# Tuning a minibinder against a winged helix-turn-helix regulator

The starting design was a helical minibinder of 71 residues, modelled against a mostly helical surface of a winged helix-turn-helix transcriptional regulator from Pseudomonadota.

Target sequence: MGSITQKMLAQTLKRLKRDGLVERTVFQAKPITVEYTLTHLGGTLIESVTVLAHWAESNMDTVSAAQTAYDNATVGGAR

Starting design: SSKKVEKAVLKALADLRGKPSEETKRELIEAAKEAKSEEDKELVVLTAALYAIKHGMPPEEFVKKIEEAMQ

Predicted structure:
């Protein structure tokens, strides 16, 4: 049974491969196996994402408070 | 839409540099129960795929656990 979540994974992996961020390697063993690994470019992206994620994790509550204050002052998020 | 999804995703992304953590995996699996929107589901799946690939785990197996939690 194919699942929506496995379909989402397949699409995600295809996009990451198309962007040059992961490599898909097929091993011609029995059974045939497929492995995904990060490319060099993918590794550099991971480093950048990790730094940003640490910042976000540390500051999310502060950002949320600022968003709330802005929205209250500008009557429902005028942009 | 879900702060639990946001926190679990950020923790998993922050942990990409380090060693894999059973706590981080568990939190992402638990957060998957809260992923109602397509955007949240896609974010959880993307995060799980990156986490698995970075740490040498089969992404299909980790995402299967995510799927089971979403039931």
């Amino acid at each position: 049974m194919g699942s929506i979540t496995q379909k989402m994974l397949a699409q995600t992996l295809k996009r990451l491969k198309r962007d040059g961020l992961v490599e898909r390697t097929v091993f011609q063993a029995k059974p045939i196996t497929v492995e995904y690994t990060l490319t060099h470019l993918g590794g550099t992206l991971i480093e950048s994402v990790t730094v940003l994620a640490h910042w976000a994790e540390s500051n999310m509550d502060t950002v949320s408070a600022a968003q709330t204050a802005y929205d209250n002052a500008t009557v429902g998020g005028a942009r | 839409s879900s702060k639990k999804v946001e926190k679990a995703v950020l923790k998993a992304l922050a942990d990409l540099r380090g060693k894999p953590s059973e706590e981080t995996k568990r939190e992402l699996i638990e957060a998957a129960k809260e992923a109602k929107s397509e955007e949240d589901k896609e974010l959880v799946v993307l995060t799980a795929a990156l986490y698995a690939i970075k740490h040498g785990m089969p992404p299909e197996e980790f995402v299967k656990k995510i799927e089971e939690a979403m039931q």

Binder helix 1 and the following loop lay along the target helix that carries Ile46 through Ala56. Binder helix 3 covered target Met8, Leu9, Thr12 and Leu16 and reached the strand at target Tyr36 to Leu38, while binder helix 4 sat near the target's N-terminus.

All structures and binding changes here were computed, and none was checked by measurement. Each round made one or two replacements in the incumbent, the best design up to that point. Residues belong to the binder unless marked as the target's.

## Round 1: p.Leu50Thr and p.Glu67Thr

Together, p.Leu50Thr and p.Glu67Thr greatly reduced predicted affinity. Leu50 in helix 3 had rested against target Leu16, and Glu67 in helix 4 had hydrogen-bonded to target Ser3 and touched target Thr5. The variant could not be placed reliably on the target. Shorter threonines may have weakened either patch, and the starting design remained the incumbent.

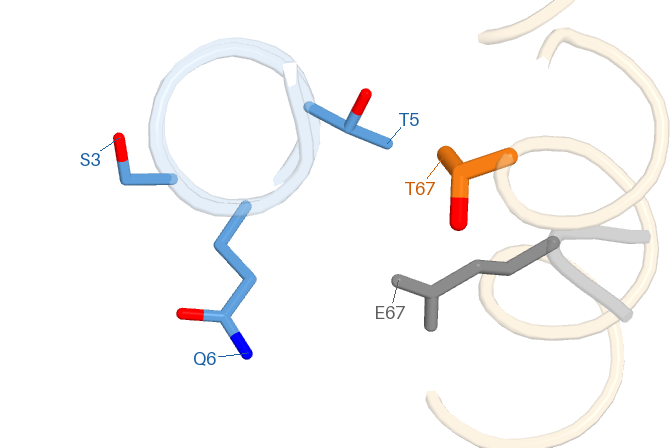
The p.Glu67Thr site, with the old side chain in gray, the new one in orange, and target Ser3, Thr5 and Gln6 in blue. Only one of the repeated predictions is pictured each time, with dashes for its possible hydrogen bonds; some don't hold up in repeat predictions, and the text doesn't count them.

## Round 2: p.Glu42Asp

For the p.Glu42Asp variant, computed affinity fell relative to the incumbent. Both glutamate and aspartate at this helix 3 position touched target Met8. The replacement kept the charge and removed one methylene, but the contacts alone did not explain the loss.

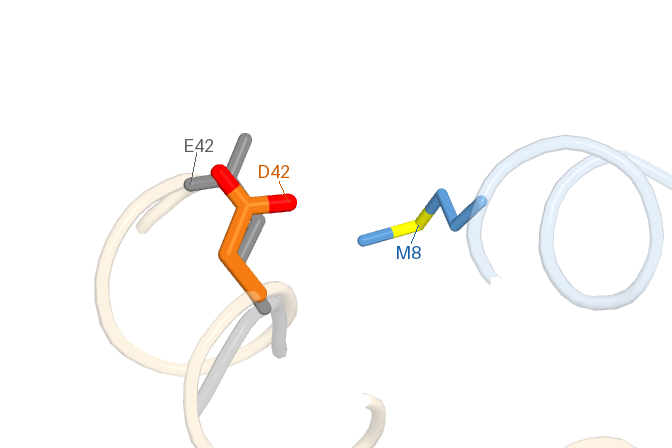
The p.Glu42Asp replacement beside target Met8.

## Round 3: p.Arg17Gly and p.Pro59Phe

The binding prediction for p.Arg17Gly with p.Pro59Phe was a loss. Loop residue Arg17 had formed a salt bridge with target Glu47 and leaned on target Thr50, while Pro59 in helix 4 had met target Leu9. No dependable bound model emerged. Glycine cannot supply that bridge, and phenylalanine may have been too bulky, but their effects could not be separated.

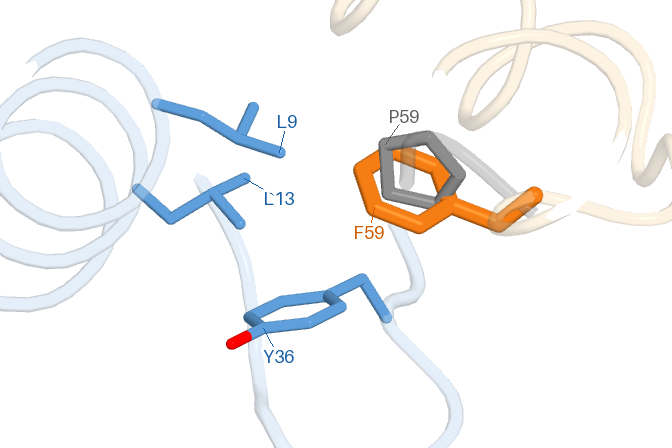
The p.Pro59Phe replacement with target Leu9, Leu13 and Tyr36.

## Round 4: p.Leu10Ile

Where p.Leu10Ile was made, predicted affinity climbed. Leu10 in helix 1 had contacted target Ala53 and Ala56; isoleucine kept both and added target Glu57. The two side chains are equal in size, so branching nearer the backbone probably fitted this surface better. The variant became the incumbent.

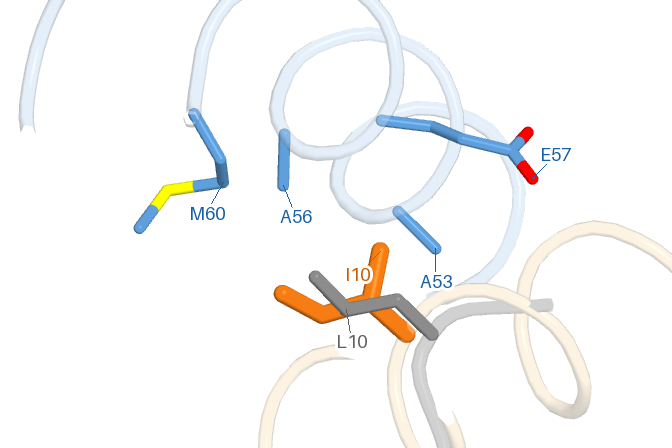
The p.Leu10Ile replacement with target Ala53, Ala56, Glu57 and Met60.

## Round 5: p.Ala14Arg

The p.Ala14Arg replacement reduced modelled affinity. Ala14 in helix 1 had nestled against target Ala53 and His54, with a backbone hydrogen bond to the histidine. Arginine exchanged these for packing and a salt bridge with target Glu57. The new charge pair apparently did not make up for the close fit of a small residue.

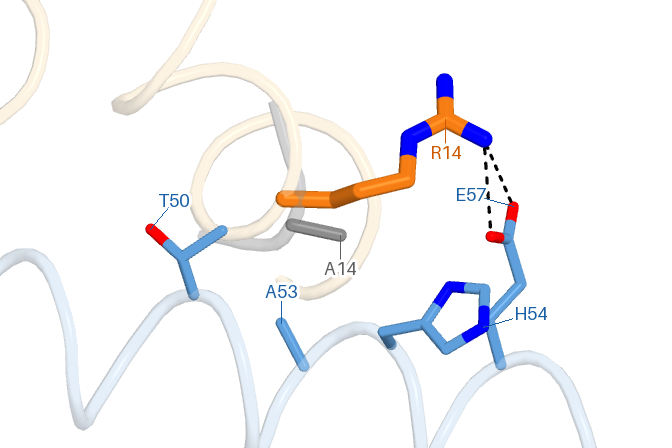
The p.Ala14Arg replacement with target Thr50, Ala53, His54 and Glu57.

## Round 6: p.Lys7Arg and p.Glu67Asp

With p.Lys7Arg and p.Glu67Asp, predicted affinity rose above the incumbent's. Lys7 in helix 1 had lacked a consistent partner, whereas arginine lay against target Met60 and formed a salt bridge with target Asp61. In the incumbent's model, Glu67 touched target Gly2 and Thr5 and hydrogen-bonded to the glycine's backbone. The shorter aspartate hydrogen-bonded to target Ser3 and Thr5 while still resting on the latter. Either change could have helped, and both were carried forward.

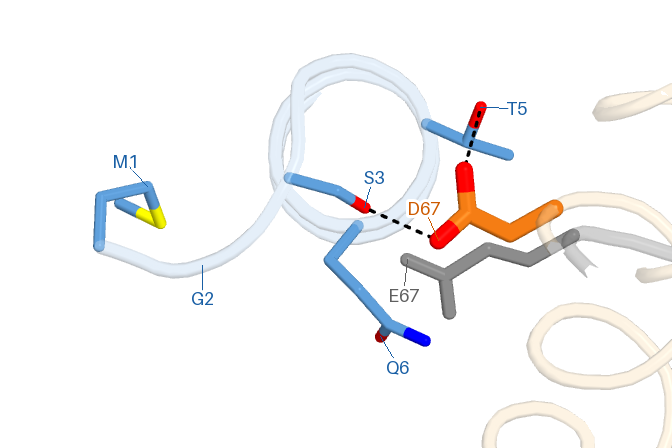
The p.Glu67Asp replacement near target Gly2, Ser3 and Thr5.

## Round 7: p.Lys54Val and p.Asp67Tyr

The prediction for p.Lys54Val with p.Asp67Tyr was a large loss of binding. Valine in helix 3 kept the lysine's contacts with target Leu38 and Ile46. Tyrosine touched target Gly2 and Thr5 but lacked the aspartate's hydrogen bonds, a plausible cause that this pair could not isolate. Elsewhere, Glu60 left target Leu9, while Lys3 gained a hydrogen bond to target Gln67 and Arg17 added packing against target Glu47.

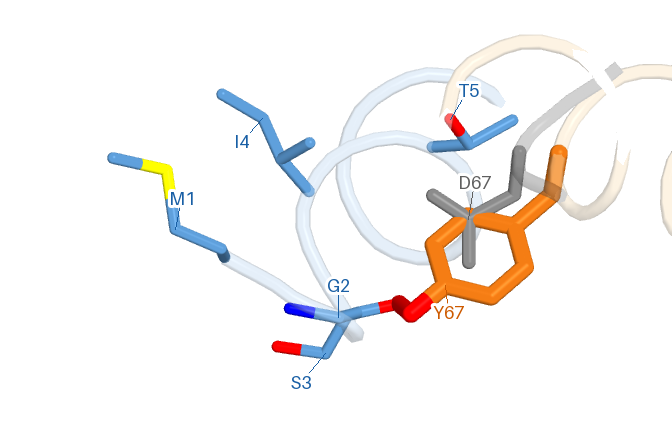
The p.Asp67Tyr replacement near target Gly2, Ser3 and Thr5.

## Round 8: p.Val45Ala and p.Glu60Asp

Where p.Val45Ala and p.Glu60Asp were made, computed affinity dropped steeply. Val45 in helix 3 had spanned target Met8 and Leu9, but alanine reached only the methionine. Glu60 in helix 4 had also met target Leu9, whereas aspartate merely grazed it and target Gln6. Glu42 lost target Met8, though Leu46 gained target Leu16. Trimming both side chains probably left target Leu9 poorly covered.

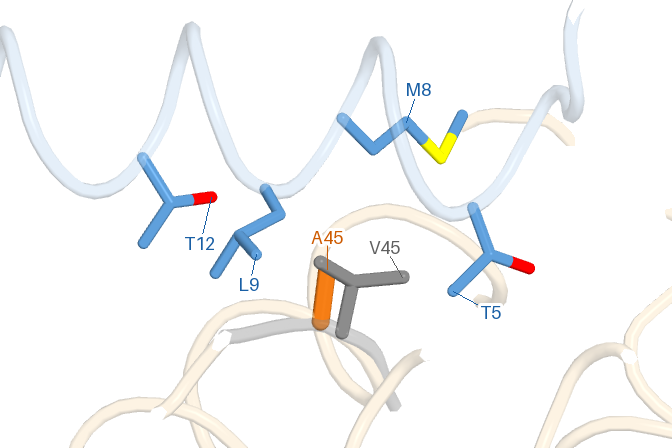
The p.Val45Ala replacement with target Thr5, Met8, Leu9 and Thr12.

## Round 9: p.Val63Leu

The p.Val63Leu replacement sharply reduced predicted affinity. Val63 in helix 4 had contacted target Thr5 and Leu9, and leucine retained only the second. Glu60 also lost target Leu9, while Leu50 gained target Leu16. The longer side chain may have shifted the helices: even a conservative change can upset a close fit.

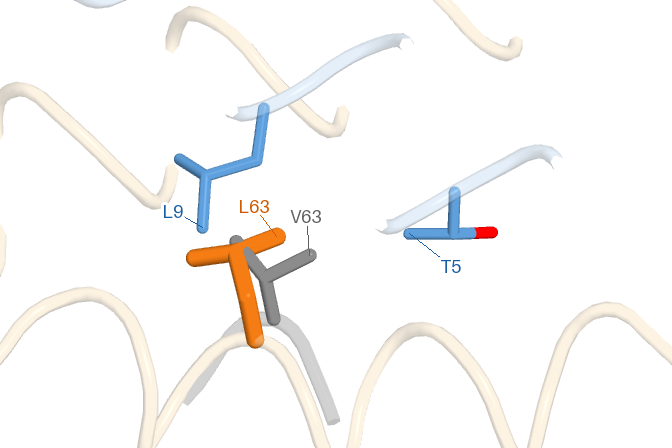
The p.Val63Leu replacement beside target Thr5 and Leu9.

## Round 10: p.Ile10Gly

For the p.Ile10Gly variant, modelled affinity fell. In the incumbent, Ile10 lay against target Ala56, Glu57 and Met60, whereas glycine only brushed target Ala53. Removing the side chain likely sacrificed nonpolar packing, and glycine may also have loosened helix 1.

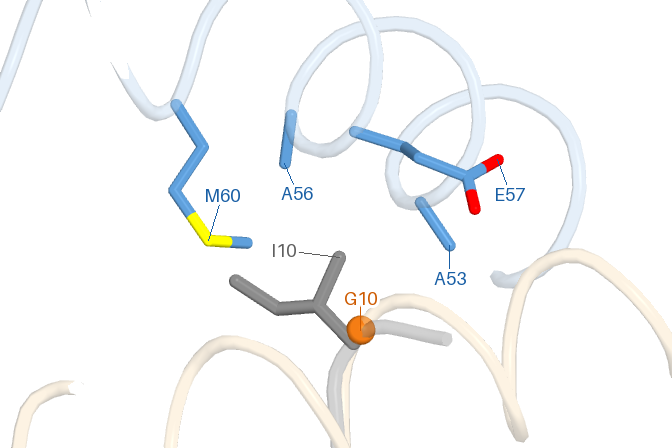
The p.Ile10Gly replacement with target Ala53, Ala56, Glu57 and Met60.

## Round 11: p.Ala14Phe and p.Pro59Lys

The binding prediction for p.Ala14Phe with p.Pro59Lys was a heavy loss. Ala14 had fitted against target Ala53 and His54, and Pro59 in this incumbent touched target Tyr36. The variant's placement was too uncertain to assign contacts. Crowding at position 14, a charge near nonpolar residues at position 59, or both may have been responsible.

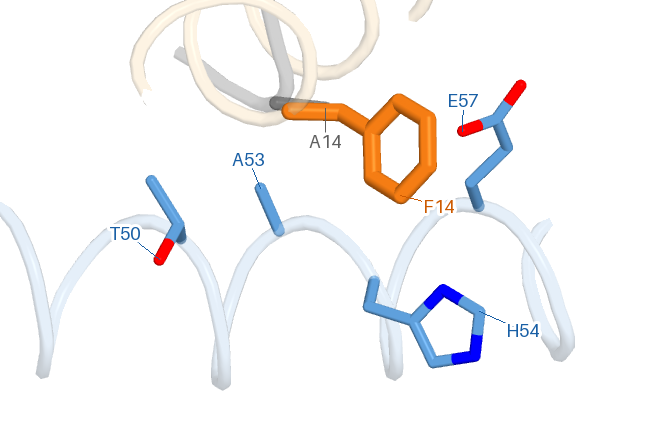
The p.Ala14Phe replacement with target Thr50, Ala53, His54 and Glu57.

## Round 12: p.Leu13Ile and p.Val45Phe

Where p.Leu13Ile and p.Val45Phe were made, expected affinity plunged. Leu13 in helix 1 had touched target Val49 and made a backbone hydrogen bond with target Thr50, while Val45 had covered target Met8 and Leu9. No trustworthy complex was obtained. An aromatic ring might have overfilled the valine's space, although altered branching at position 13 could also have mattered.

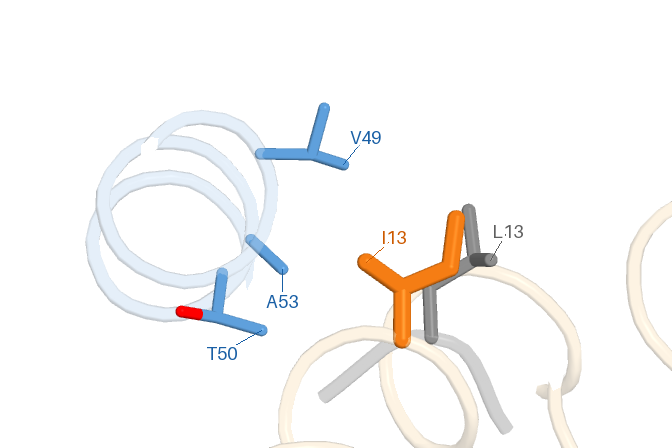
The p.Leu13Ile replacement with target Val49, Thr50 and Ala53.

## Round 13: p.Leu13Ser

The p.Leu13Ser replacement reduced predicted affinity. Leucine's packing against target Val49 and its backbone hydrogen bond with target Thr50 gave way to faint contact with those residues and target Ala53. Small, polar serine presumably could not cover this largely nonpolar spot.

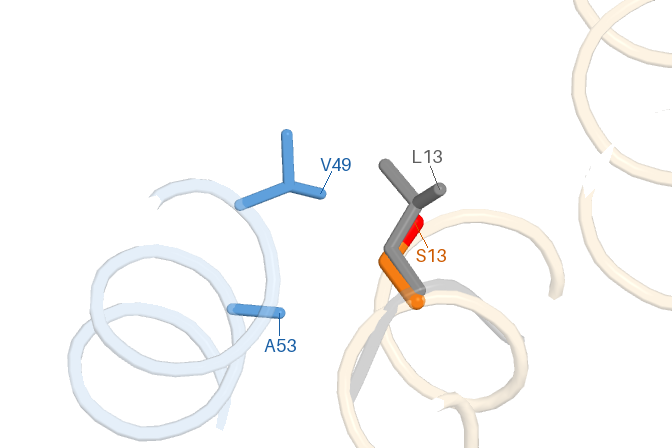
The p.Leu13Ser replacement beside target Val49 and Ala53.

## Round 14: p.Ile10Glu

For the p.Ile10Glu variant, computed affinity fell far below the incumbent's. Glutamate kept target Ala56 but lost target Glu57 and Met60. Arg7 also lost its packing against target Met60, and Leu46 parted from target Thr12. A carboxylate probably suited the nonpolar patch poorly and may have been repelled by target Glu57.

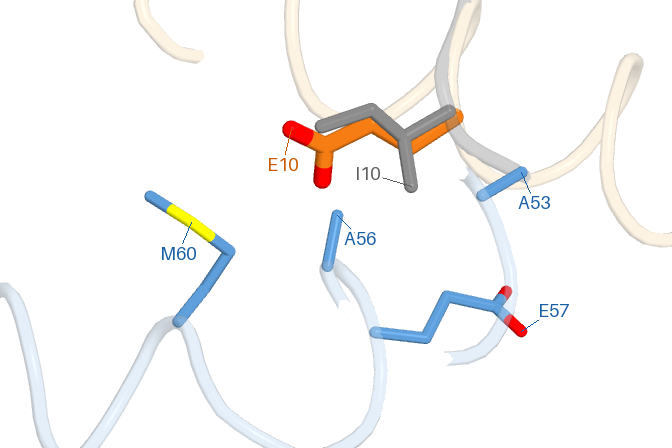
The p.Ile10Glu replacement with target Ala53, Ala56, Glu57 and Met60.

## Round 15: p.Arg7Tyr and p.Glu42Ile

The prediction for p.Arg7Tyr with p.Glu42Ile was a large loss of binding. Arg7 had engaged target Met60 and Asp61, and Glu42 had rested on target Met8. Tyrosine cannot reproduce the arginine's salt bridge, but with two replacements and no reliable bound structure, the cause stayed unresolved.

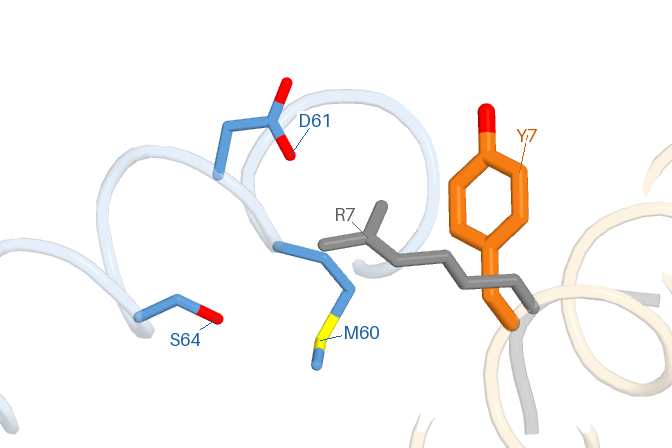
The p.Arg7Tyr replacement with target Met60, Asp61 and Ser64.

## Round 16: p.Asp67Thr

Where p.Asp67Thr was made, predicted affinity dropped sharply. Threonine kept the packing and hydrogen bond with target Thr5 but lost the bond to target Ser3. Along helix 3, Lys41 and Glu42 lost target Met8 and Val45 lost target Leu9, while Leu46 and Leu50 gained target Leu16. This suggested that the aspartate helped position the binder well beyond its own site.

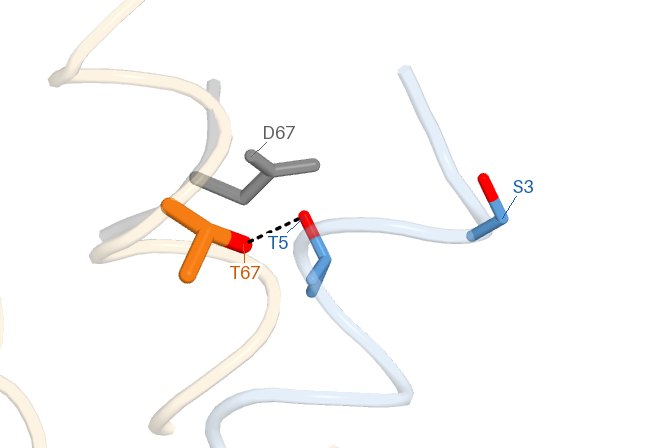
The p.Asp67Thr replacement beside target Ser3 and Thr5.

## Round 17: p.Pro59Leu

The p.Pro59Leu replacement reduced modelled affinity. Proline had touched target Tyr36; leucine met target Leu13 instead, and Glu60 lost target Leu9. Proline often suits the first turn of a helix, and its compact ring may have helped seat helix 4.

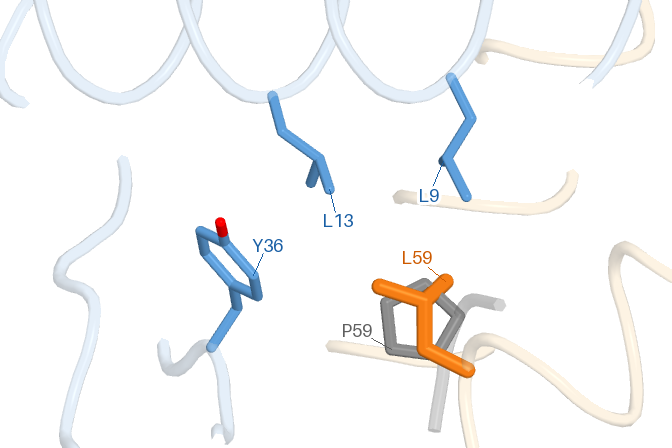
The p.Pro59Leu replacement with target Leu9, Leu13 and Tyr36.

## Round 18: p.Lys41Leu

For the p.Lys41Leu variant, predicted affinity rose. Lys41 in helix 3 had touched only target Met8, while leucine also reached target Thr5. Glu38 gained target Met8, Val45 gained target Thr5 and Pro59 gained target Leu13, although Asp67 stopped packing against target Thr5. A nonpolar side chain likely suited the methionine's surroundings better than a charged one. This variant became the incumbent.

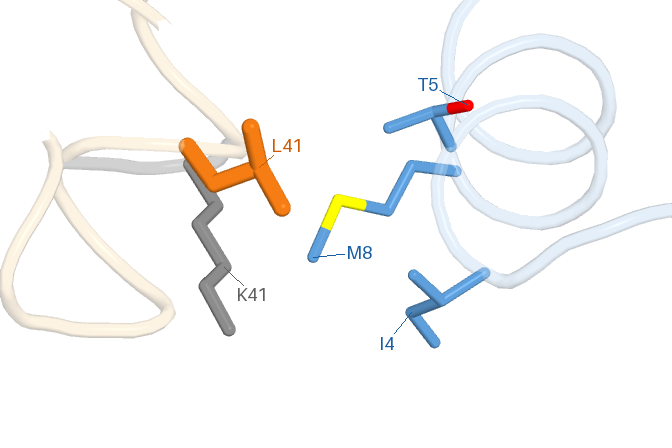
The p.Lys41Leu replacement with target Ile4, Thr5 and Met8.

## Round 19: p.Lys3Asn and p.Arg17Glu

The binding prediction for p.Lys3Asn with p.Arg17Glu was essentially no change. Lys3 in helix 1 had only skimmed target Gln67, and asparagine found no lasting partner. Glu17 kept contact with target Thr50 but lost the salt bridge to target Glu47. That bridge may have contributed little, unless the other replacement offset its loss. The incumbent was retained.

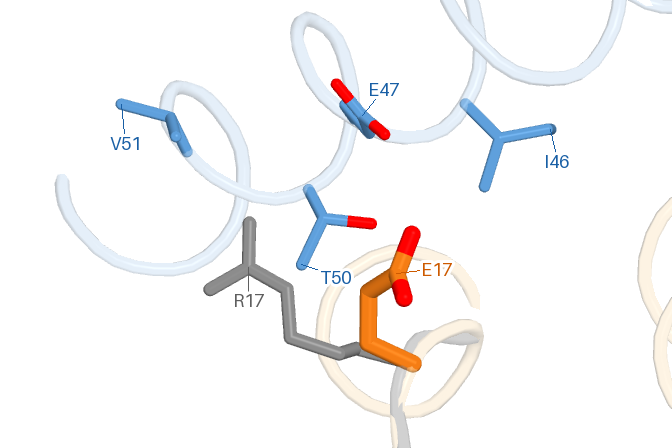
The p.Arg17Glu replacement with target Ile46, Glu47, Thr50 and Val51.

## The resulting design

The best design came from round 18 and carried p.Lys7Arg, p.Leu10Ile, p.Lys41Leu and p.Glu67Asp. Its predicted binding was far better than the starting design's, and its interface was modelled with confidence.

Final sequence: SSKKVERAVIKALADLRGKPSEETKRELIEAAKEAKSEEDLELVVLTAALYAIKHGMPPEEFVKKIDEAMQ

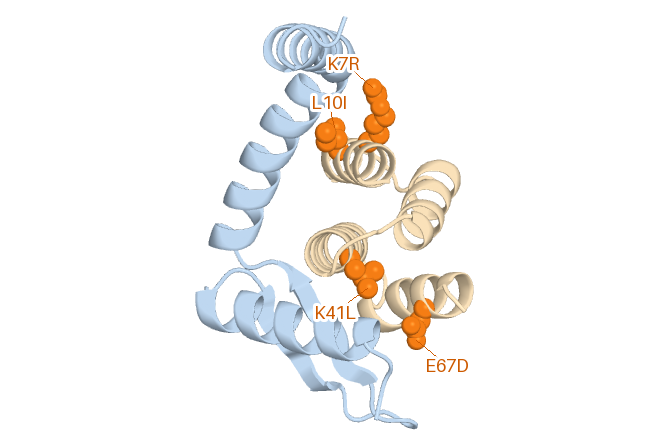
The whole final complex, with the target in pale blue, the binder in pale orange and the side chains that differ from the start as orange spheres.

## What this target wants from a binder

Along target Val49 to Asp61, the predictions favored isoleucine at binder position 10, leucine at 13 and a small alanine at 14. Around target Thr5, Met8 and Leu9, they favored closely fitted aliphatic side chains: leucine at 41, valine at 63 and probably valine at 45, which was changed only in pairs. Proline remained the preferred residue at 59. Ile53 and Lys54 covered the target's strand, but neither was tested alone.

At the ends of the interface, the favored polar residues were Arg7, paired with target Asp61, and Asp67, hydrogen-bonded to target Ser3 and Thr5. They arrived together, and only Asp67 was later probed by itself. The salt bridge from position 17 appeared less important.

The predictions argued against stripping the nonpolar side chains from 10 or 13, placing an acid at 10, adding bulk at 14 or 63, shortening Glu42, or giving up the hydrogen bonds at 67. Overall, they favored side chains of matching size and shape over added bulk or a salt bridge gained at the cost of close packing.